Target, the ribonuclease VapC from bacteria: MTAFVLDVSVTMAWCFEDESTDATWRLLDQLATDTALVPTIWAPEVANVLLVAERRRRLDRAQSRAFTARLLSLPIVVEGATRGHVLRTVLTLGRETGLAAYDAIYLDLAIRHDLPLATLDRSMRAAARKSRTRVLPS
Starting binder, a nanobody: QVQLQESGGGLVQAGGSLRLSCAASGSISSIYYMGWYRQAPGKEREFVAAIISGSRINYADSVKGRFTISRDNAKNTVYLQMNSLKPEDTAVYYCAVTLRGELARDYWGQGTQVTVSS

Backbone model:
């Protein structure tokens, strides 16, 4: 069963102790039995956060390898969108919500699947609630 | 700091059984993953079995039906019951733990030797 659409902010809260809460760990626990859904941009975004963190010595390369290995073992399913869908529907959603396109693609995915959006980003949370999309953590 | 203490290794004849234990102690906030890996001489460390979030159990194909992993939550201890042992099971067995607050870090035991003679 698919539990939620997973944003990078929640993903990275699992990596960095100072960004984590009991609430973000409960989302990780759901993946013991359920799946998360992500757009194709999720992996490059995670990779970019890790590269920036390495340059700033927030973690080393061995820690990045451990974290990425863990993510690859989790039931995270990638769903792509056609370029037509992105350039029309997602673009329109971005205009309506004020979200950048790559944030709007997560909300679009949640709306299309009638799934909660798991994000810590305030703008994405606000946009999701206005779109009648559940937000996690609550 | 998490400390892991493995026990239960030893020498056993093919077809025999051993039970490994791994007790986690120290500053344990919340365990996400407890599992077993093994490394034979000249080979890479390989996955054996794990309990994820205290409920999901995974086994390597090579041990399915012969090994059983279990956990005592009150003691933060994971067990590996190894039955129908084969010489190819000979390895150092390592306990691994991952905490919910530190997915980028795995804690490892020092290992316990399992030797299966023919």
């Amino acid at each position: 069963m698919t539990a939620f659409v997973l944003d990078v902010s929640v993903t990275m809260a699992w990596c960095f102790e100072d960004e984590s809460t009991d609430a973000t760990w409960r989302l990780l626990d759901q993946l013991a039995t359920d799946t998360a859904l992500v757009p194709t941009i999720w992996a490059p975004e995670v990779a970019n956060v890790l590269l920036v963190a390495e340059r700033r010595r927030r973690l080393d390369r061995a820690q990045s390898r451990a974290f990425t290995a863990r993510l690859l073992s989790l039931p995270i399913v990638v769903e792509g969108a056609t370029r037509g869908h992105v350039l029309r529907t997602v673009l329109t959603l971005g205009r309506e919500t004020g979200l950048a396109a790559y944030d709007a693609i997560y909300l679009d995915l949640a709306i299309r699947h009638d799934l909660p959006l798991a994000t810590l980003d305030r703008s994405m949370r606000a946009a999701a609630r206005k779109s009648r999309t559940r937000v996690l953590p609550s | 700091q998490v400390q892991l203490q493995e026990s239960g290794g030893g020498l056993v004849q093919a077809g025999g059984s051993l039970r490994l234990s791994c007790a986690a102690s120290g500053s344990i906030s919340s365990i996400y993953y407890m599992g077993w890996y093994r490394q034979a001489p000249g080979k890479e460390r390989e996955f054996v079995a794990a309990i994820i979030s205290g409920s999901r159990i995974n086994y390597a194909d090579s041990v399915k039906g012969r090994f059983t992993i279990s956990r005592d939550n009150a003691k933060n201890t994971v067990y590996l019951q190894m039955n129908s042992l084969k010489p190819e099971d000979t390895a150092v067995y390592y306990c691994a733990v991952t905490l919910r607050g530190e997915l980028a870090r795995d804690y490892w035991g020092q290992g316990t030797q399992v030797t299966v003679s023919s």

The binder is a single antibody domain of 118 residues, and its residues are counted straight along the chain, not by an antibody numbering scheme. Three of its loops, CDR1, CDR2 and CDR3, are the usual places for contact. VapC is best known as the toxin half of a bacterial toxin-antitoxin pair.

The patch of VapC considered here is mostly helical. It mixes greasy side chains (Trp14, Trp25, Leu28, Leu31, Ala32, Ala66, Phe67), acids (Asp22, Asp29) and a basic residue, Arg70. Beside the helices, loop residues Asp34, Thr35, Leu74 and Pro75 add an edge where backbone is exposed as well as side chains. A binder therefore has to satisfy grease, charge and bare backbone together.

Structures and binding effects alike are computed here, not measured, and they could be wrong. Each mutant is compared with the parent sequence, meaning the best design up to that point.

The first mutant was L103E, in CDR3 of the binder. If I had to sum up its predicted effect in a word, it'd be worse. Neither Leu103 in the parent sequence nor Glu103 could be placed dependably against VapC, so there are no contacts to compare. Swapping a greasy side chain for a negatively charged one may simply suit a largely nonpolar surface poorly. The parent sequence stayed as it was.

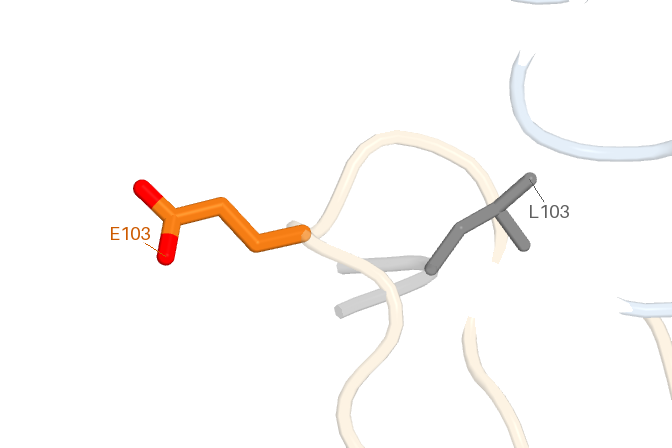
Close-up of L103E, with the old side chain gray, the new one orange and the target's residues blue; the old binder is laid onto the new pose, and no target residue is close enough to be drawn. The close-ups each come from a single predicted structure, whose polar contacts are dashed; the text goes by what most predictions agree on, which may be fewer bonds.

Next came L103G at the same CDR3 position. Grafting it onto the parent sequence was predicted to loosen the grip on the target. Again the models gave no trustworthy placement before or after. Glycine has no side chain to offer a greasy surface, which is a possible reason for the loss. Leu103 was kept.

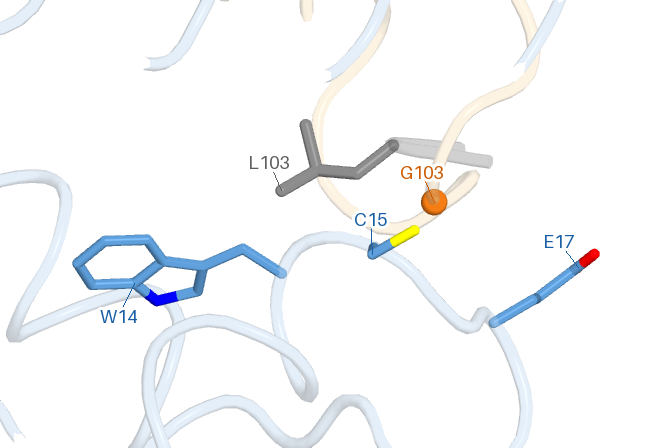
Close-up of L103G, the old binder laid onto the new pose, with target residues Trp14, Cys15 and Glu17.

The third mutant, R100Q, changed another CDR3 residue. Predicted binding to the target was impaired. Glutamine is polar like arginine but carries no charge, and lost attraction to the acids of VapC could be the cause. With no reliable contacts for either residue, that remains a guess. Arg100 stayed.

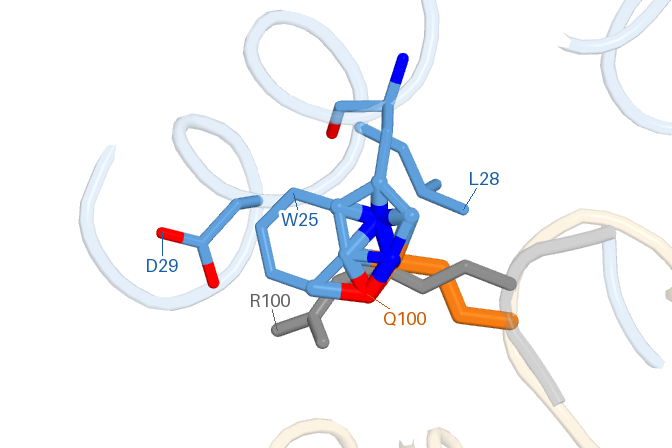
Close-up of R100Q, with target residues Trp25, Leu28 and Asp29.

Y32D moved to CDR1, replacing a large aromatic ring with a small acid. In a word, the predicted result was worse. The modelling could not settle where either side chain sat on VapC. An acid cannot offer the broad nonpolar face of a tyrosine, which may be what counted. The parent sequence was unchanged.

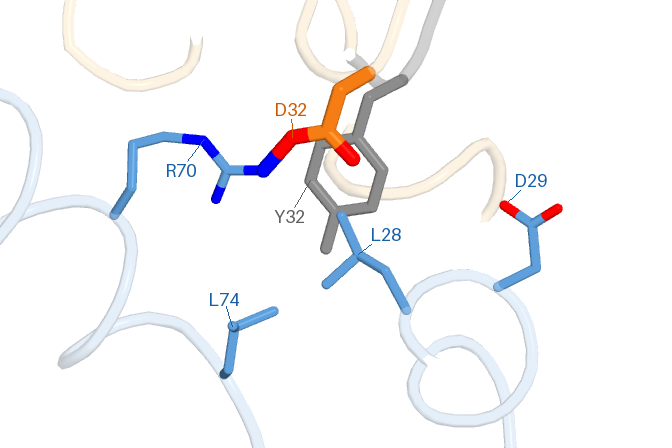
Close-up of Y32D, with target residues Leu28, Asp29, Arg70 and Leu74.

The next mutant, R56W/L103V, paired a CDR2 replacement with one in CDR3. Grafting the pair onto the parent sequence was expected to weaken its hold on the target. Arg56 gave up its charge for a bulky aromatic, while Leu103 became a slightly smaller nonpolar residue. Because the two came together and neither had a dependable placement, the loss cannot be pinned on one of them. Neither was carried forward.

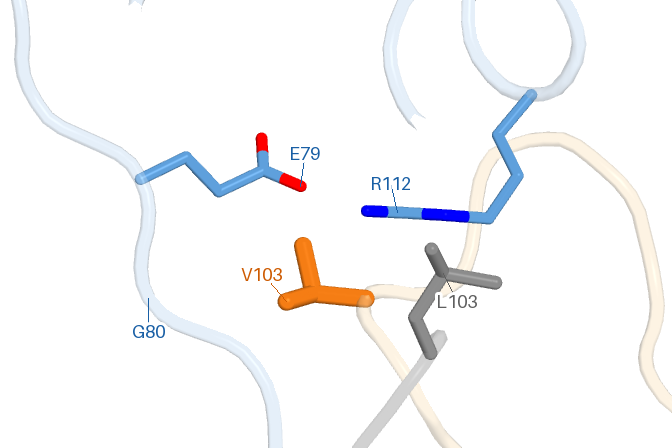
Close-up of L103V from the R56W/L103V mutant, the old binder laid onto the new pose, with target residues Glu79, Gly80 and Arg112.

R100M returned to CDR3, putting a flexible, nonpolar side chain where arginine had been. Binding was predicted to be impaired. As with glutamine, the positive charge was gone, and that may matter near acidic residues. No firm contact was available on either side of the comparison to test the idea. Arg100 was retained.

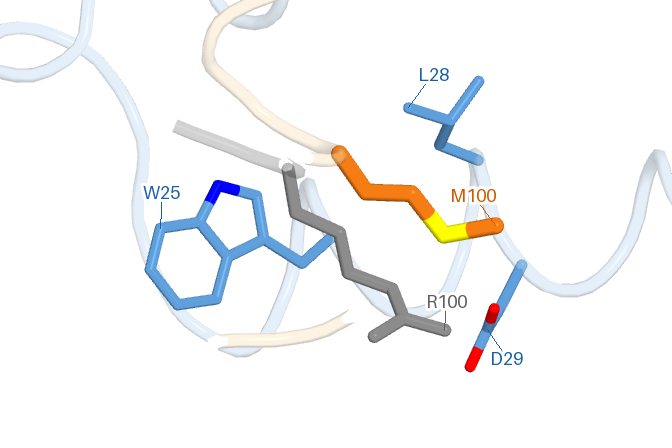
Close-up of R100M, with target residues Trp25, Leu28 and Asp29.

D106T replaced an acid near the end of CDR3 with a small, uncharged residue. Summed up in a word, its predicted effect was better. Asp106 had no reliable placement, whereas Thr106 was modelled with a hydrogen bond to the target's Arg70. Threonine's hydroxyl lets it hydrogen-bond without carrying a charge, which appears to be enough here. This mutant became the new parent sequence.

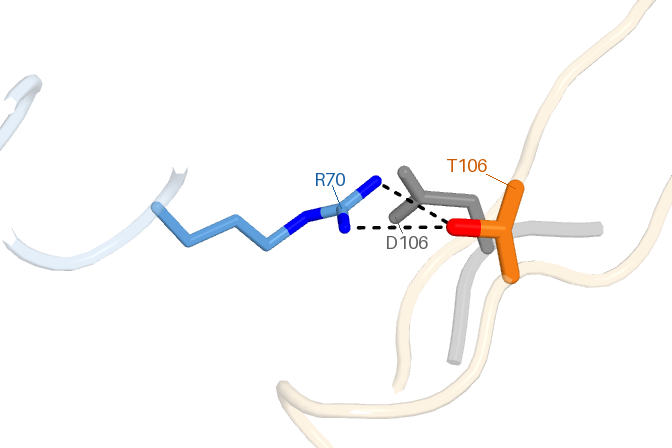
Close-up of D106T, with target residue Arg70.

R100F was tried on that new background. Grafting it in was predicted to loosen the grip on the target by a large margin. Arg100 could now be seen resting against Trp25 and Asp29 of VapC and forming a salt bridge with Asp29. With Phe100, the dependable placement disappeared altogether. Phenylalanine cannot pair with an acid's charge, so the lost salt bridge may have contributed. The replacement was dropped.

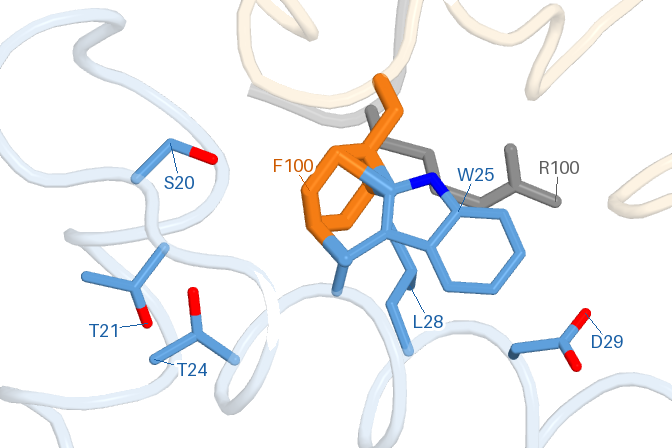
Close-up of R100F, with target residues Ser20, Thr21, Thr24, Trp25, Leu28 and Asp29.

Y32F, in CDR1, removed only a hydroxyl group. Binding to the target was predicted to be greatly improved. Tyr32 had been in contact with Leu28; Phe32 touched both Leu28 and Leu74. Nearby, the binder's Tyr33 gained a hydrogen bond to Arg70 and lay against it, and Tyr37, a framework residue, also hydrogen-bonded to Arg70. A purely nonpolar ring plausibly suits two leucines better than one bearing a hydroxyl. Phe32 joined the parent sequence.

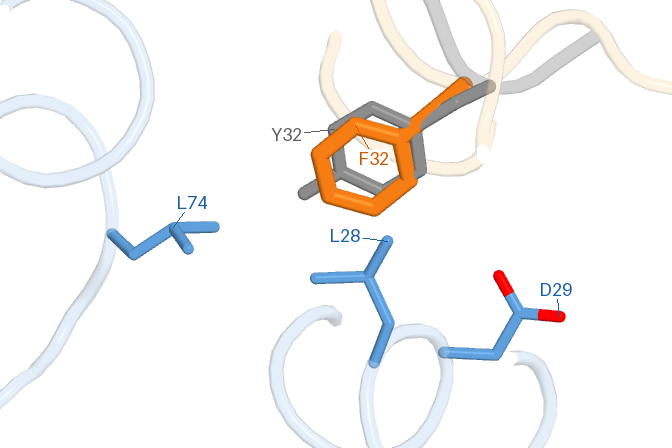
Close-up of Y32F, with target residues Leu28, Asp29 and Leu74.

G101R put a long, positively charged side chain where CDR3 had none. In a word, the prediction was better. Gly101 had made a hydrogen bond from its backbone to the backbone of Glu17. Arg101 instead formed a salt bridge with Asp22 and rested on Trp25. Phe32 picked up contact with Arg70, and Tyr33 with Ser73, while Ser30 and Arg100 lost theirs with Trp25, and Arg100 no longer lay against Asp29. The attraction between opposite charges at Asp22 probably outweighed those losses. Arg101 was carried forward.

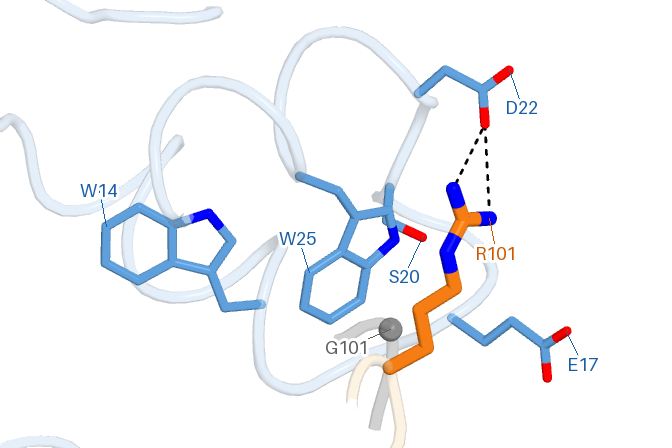
Close-up of G101R, with target residues Trp14, Glu17, Ser20, Asp22 and Trp25.

A104Q gave CDR3 a longer, polar side chain. Grafting it onto the parent sequence was predicted to leave the grip on the target about the same. Ala104 had touched Gln63 of VapC, and so did Gln104. The unchanged contact fits the unchanged result. With nothing gained, Ala104 was kept.

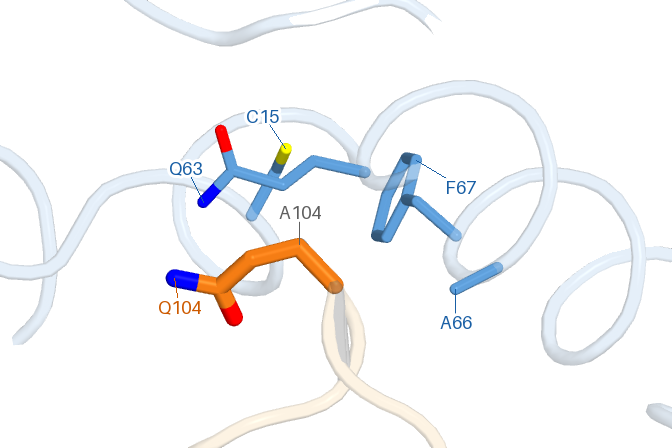
Close-up of A104Q, with target residues Cys15, Gln63, Ala66 and Phe67.

R56N shortened a CDR2 side chain and took away its charge. Binding to the target was predicted to be severely impaired. Arg56 had hydrogen-bonded to the backbone of Leu31 and Ala32 while lying against Ala32 and Pro75. Asn56 kept the bond to Leu31 and the contact with Ala32, but lost the bond to Ala32 and the contact with Pro75. Phe32 also lost its contact with Arg70. Asparagine is probably too short to cover the same ground. The parent sequence kept Arg56.

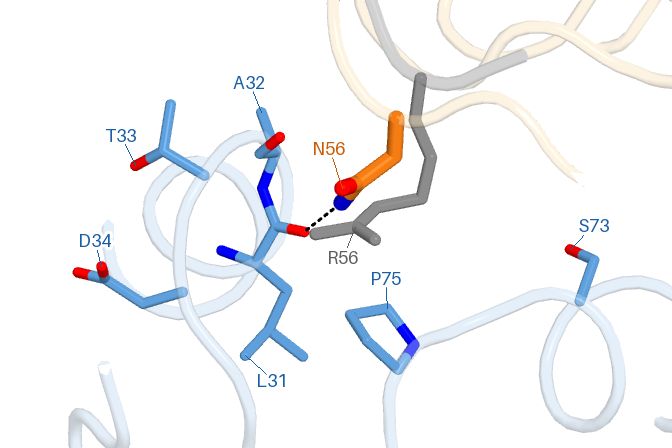
Close-up of R56N, with target residues Leu31, Ala32, Thr33, Asp34, Ser73 and Pro75.

S53D introduced an acid into CDR2. The one-word summary of its predicted effect is worse. Both Ser53 and Asp53 touched Ala32. Elsewhere, Arg56 gained a hydrogen bond to the backbone of Ser73, but Phe32 lost contact with Leu28. A negative charge has little to gain beside a nonpolar alanine, a likely reason for the drop. Ser53 remained.

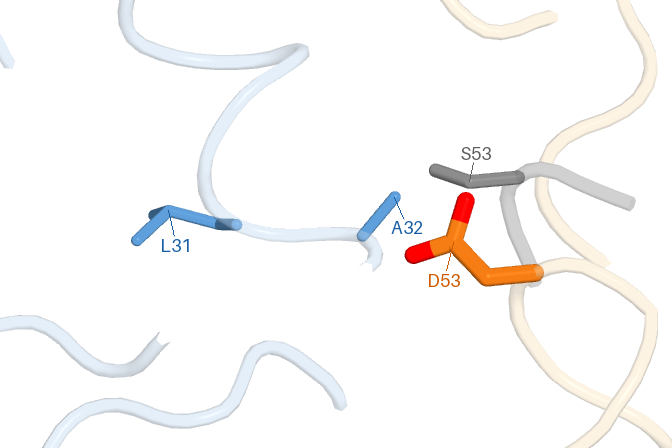
Close-up of S53D, with target residues Leu31 and Ala32.

S53L/R100S combined a greasy replacement in CDR2 with a small polar one in CDR3. Grafting both onto the parent sequence was predicted to improve its grip on the target. Ser53 had reached only Ala32, while Leu53 covered Leu31 as well. Arg100 gave up its salt bridge with Asp29, and Ser100 made no steady contact. The larger nonpolar contact may have paid for the lost charge pair, but the two replacements were not tested apart. Both entered the parent sequence.

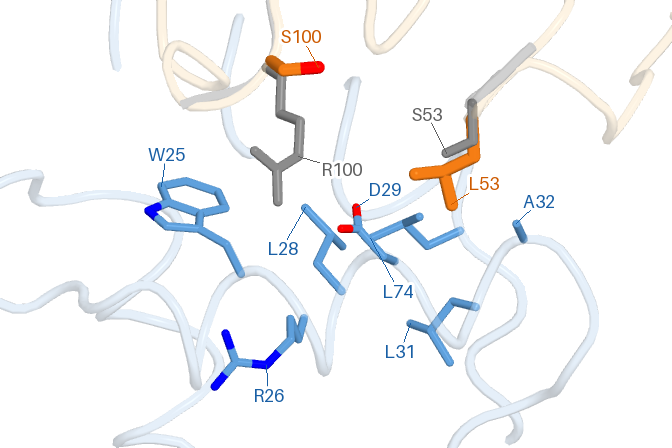
Close-up of S53L/R100S, with target residues Trp25, Arg26, Leu28, Asp29, Leu31, Ala32 and Leu74.

L53M exchanged one flexible, nonpolar side chain in CDR2 for another. Binding to the target was predicted to be preserved, at about the same level. Met53 lay against Leu31 and Ala32 exactly as Leu53 had. Their similar size and greasiness would account for that. Leu53 stayed in place.

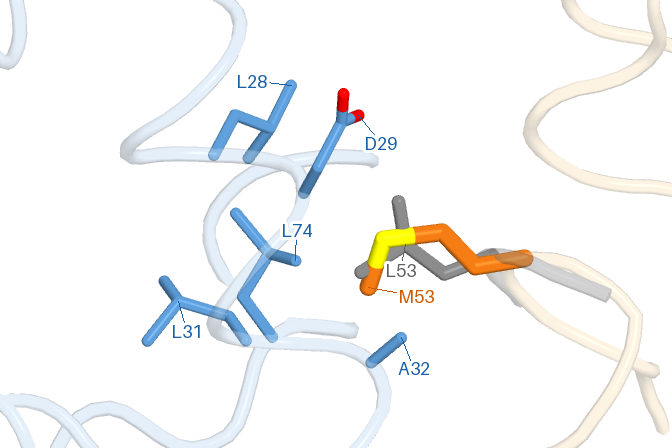
Close-up of L53M, with target residues Leu28, Asp29, Leu31, Ala32 and Leu74.

R101M kept a long side chain in CDR3 but removed its charge. Put in a word, the predicted outcome was worse, and by a wide margin. Arg101 had held a salt bridge with Asp22 and lain against Trp25. Met101 still touched Trp25, and added Glu17, but could not pair with the acid. Leu53 and Glu102 gained some contacts, whereas Tyr33 lost Ser73, Tyr37 lost its hydrogen bond to Arg70, and Arg56 no longer rested on Ala32. Losing the charge pair is the likeliest reason. Arg101 was retained.

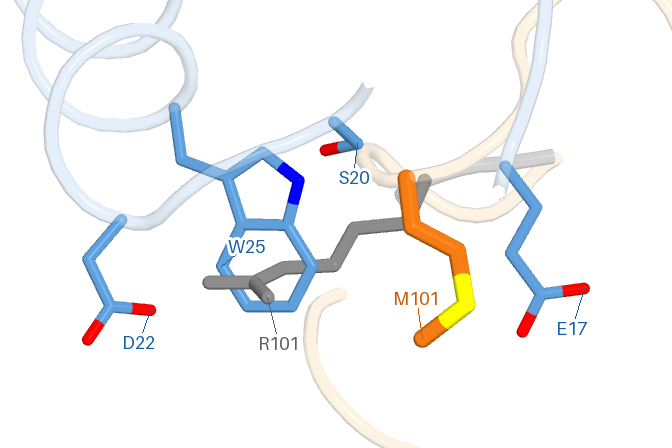
Close-up of R101M, with target residues Glu17, Ser20, Asp22 and Trp25.

L53I swapped leucine for its branched isomer in CDR2. Grafting it onto the parent sequence was predicted to loosen the grip on the target badly. Yet Ile53 kept contact with Leu31 and Ala32 and added Leu74. Arg101 also gained a backbone-to-backbone hydrogen bond with Glu17, plus a side-chain one to Ser20. The only listed loss was Tyr33's contact with Ser73. These contacts don't explain so large a drop. Leu53 was kept.

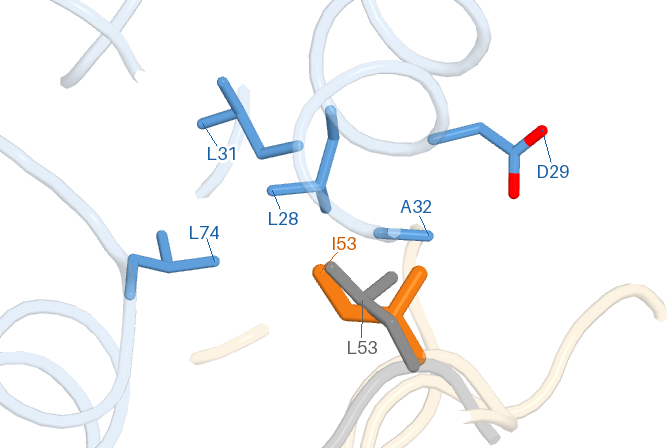
Close-up of L53I, with target residues Leu28, Asp29, Leu31, Ala32 and Leu74.

R56L tested a nonpolar side chain at the CDR2 arginine. Binding to the target was predicted to be heavily impaired. Arg56 had been hydrogen-bonding to the backbone of Leu31, Ala32, Thr33 and Asp34. Leu56 still touched Ala32 and Pro75, but every one of those bonds was gone, since leucine's side chain cannot hydrogen-bond. Tyr33 and Tyr37 also lost contacts with Ser73 and Arg70, while Arg101 gained some with Glu17 and Ser20. The missing hydrogen bonds are the likeliest cause. The parent sequence was left alone.

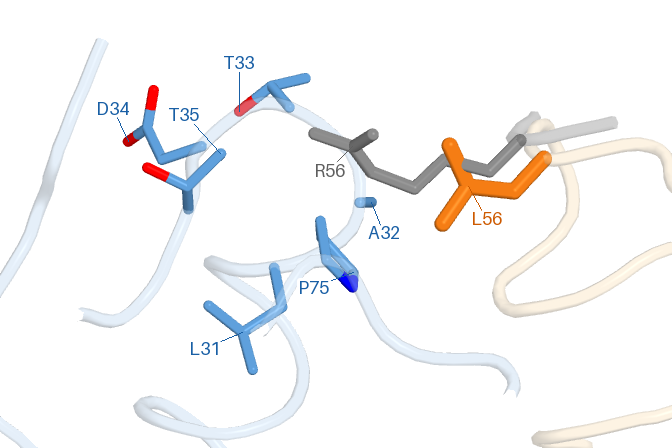
Close-up of R56L, with target residues Leu31, Ala32, Thr33, Asp34, Thr35 and Pro75.

The best design overall is therefore the starting binder with Y32F/S53L/R100S/G101R/D106T, predicted to bind far better than the start and now with a dependable modelled placement: QVQLQESGGGLVQAGGSLRLSCAASGSISSIFYMGWYRQAPGKEREFVAAIILGSRINYADSVKGRFTISRDNAKNTVYLQMNSLKPEDTAVYYCAVTLSRELARTYWGQGTQVTVSS

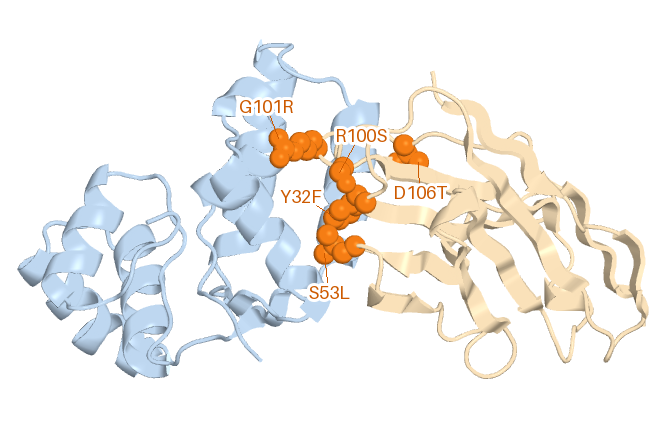
The whole final complex, with VapC in pale blue, the nanobody in pale orange, and the side chains that differ from the start as orange spheres.

What does this patch of VapC want from a binder? Above all, the predictions favor an arginine at position 56, long enough to reach the exposed backbone from Leu31 to Asp34 and able to hydrogen-bond there. Asparagine and leucine both fared far worse. Tryptophan also did worse, though only alongside a change at 103.

At position 101, they favor a positive charge facing Asp22. Arginine improved on glycine, and methionine lost heavily even though it still touched Trp25.

Position 32 favors a plain aromatic ring against Leu28 and Leu74: phenylalanine beat tyrosine, and aspartate hurt. Position 53 suits leucine or methionine against Leu31 and Ala32, while aspartate and, less explicably, isoleucine are best avoided. Leucine's advantage over serine came with R100S, so its own share is uncertain.

Leu103 sits among Trp25, Leu28, Phe67 and Arg70 in the final model. Glutamate and glycine are disfavored there; valine was tried only with R56W. Position 104 looks tolerant, accepting alanine or glutamine beside Gln63.

Arg70 is a meeting point for the binder. Thr106 hydrogen-bonds to it and is favored over aspartate. Tyr37 and Thr98 do the same, while Phe32, Tyr33, Thr98 and Leu103 lie against it. Tyr33, Tyr37 and Thr98 were never varied, so keeping them is a sensible default, not a tested rule.

Position 100 is the open question. Glutamine, methionine and phenylalanine all lowered predicted binding in earlier backgrounds, yet serine was accepted together with S53L. That pairing suggests the salt bridge to Asp29 can be given up in the right company, but not that serine is better by itself.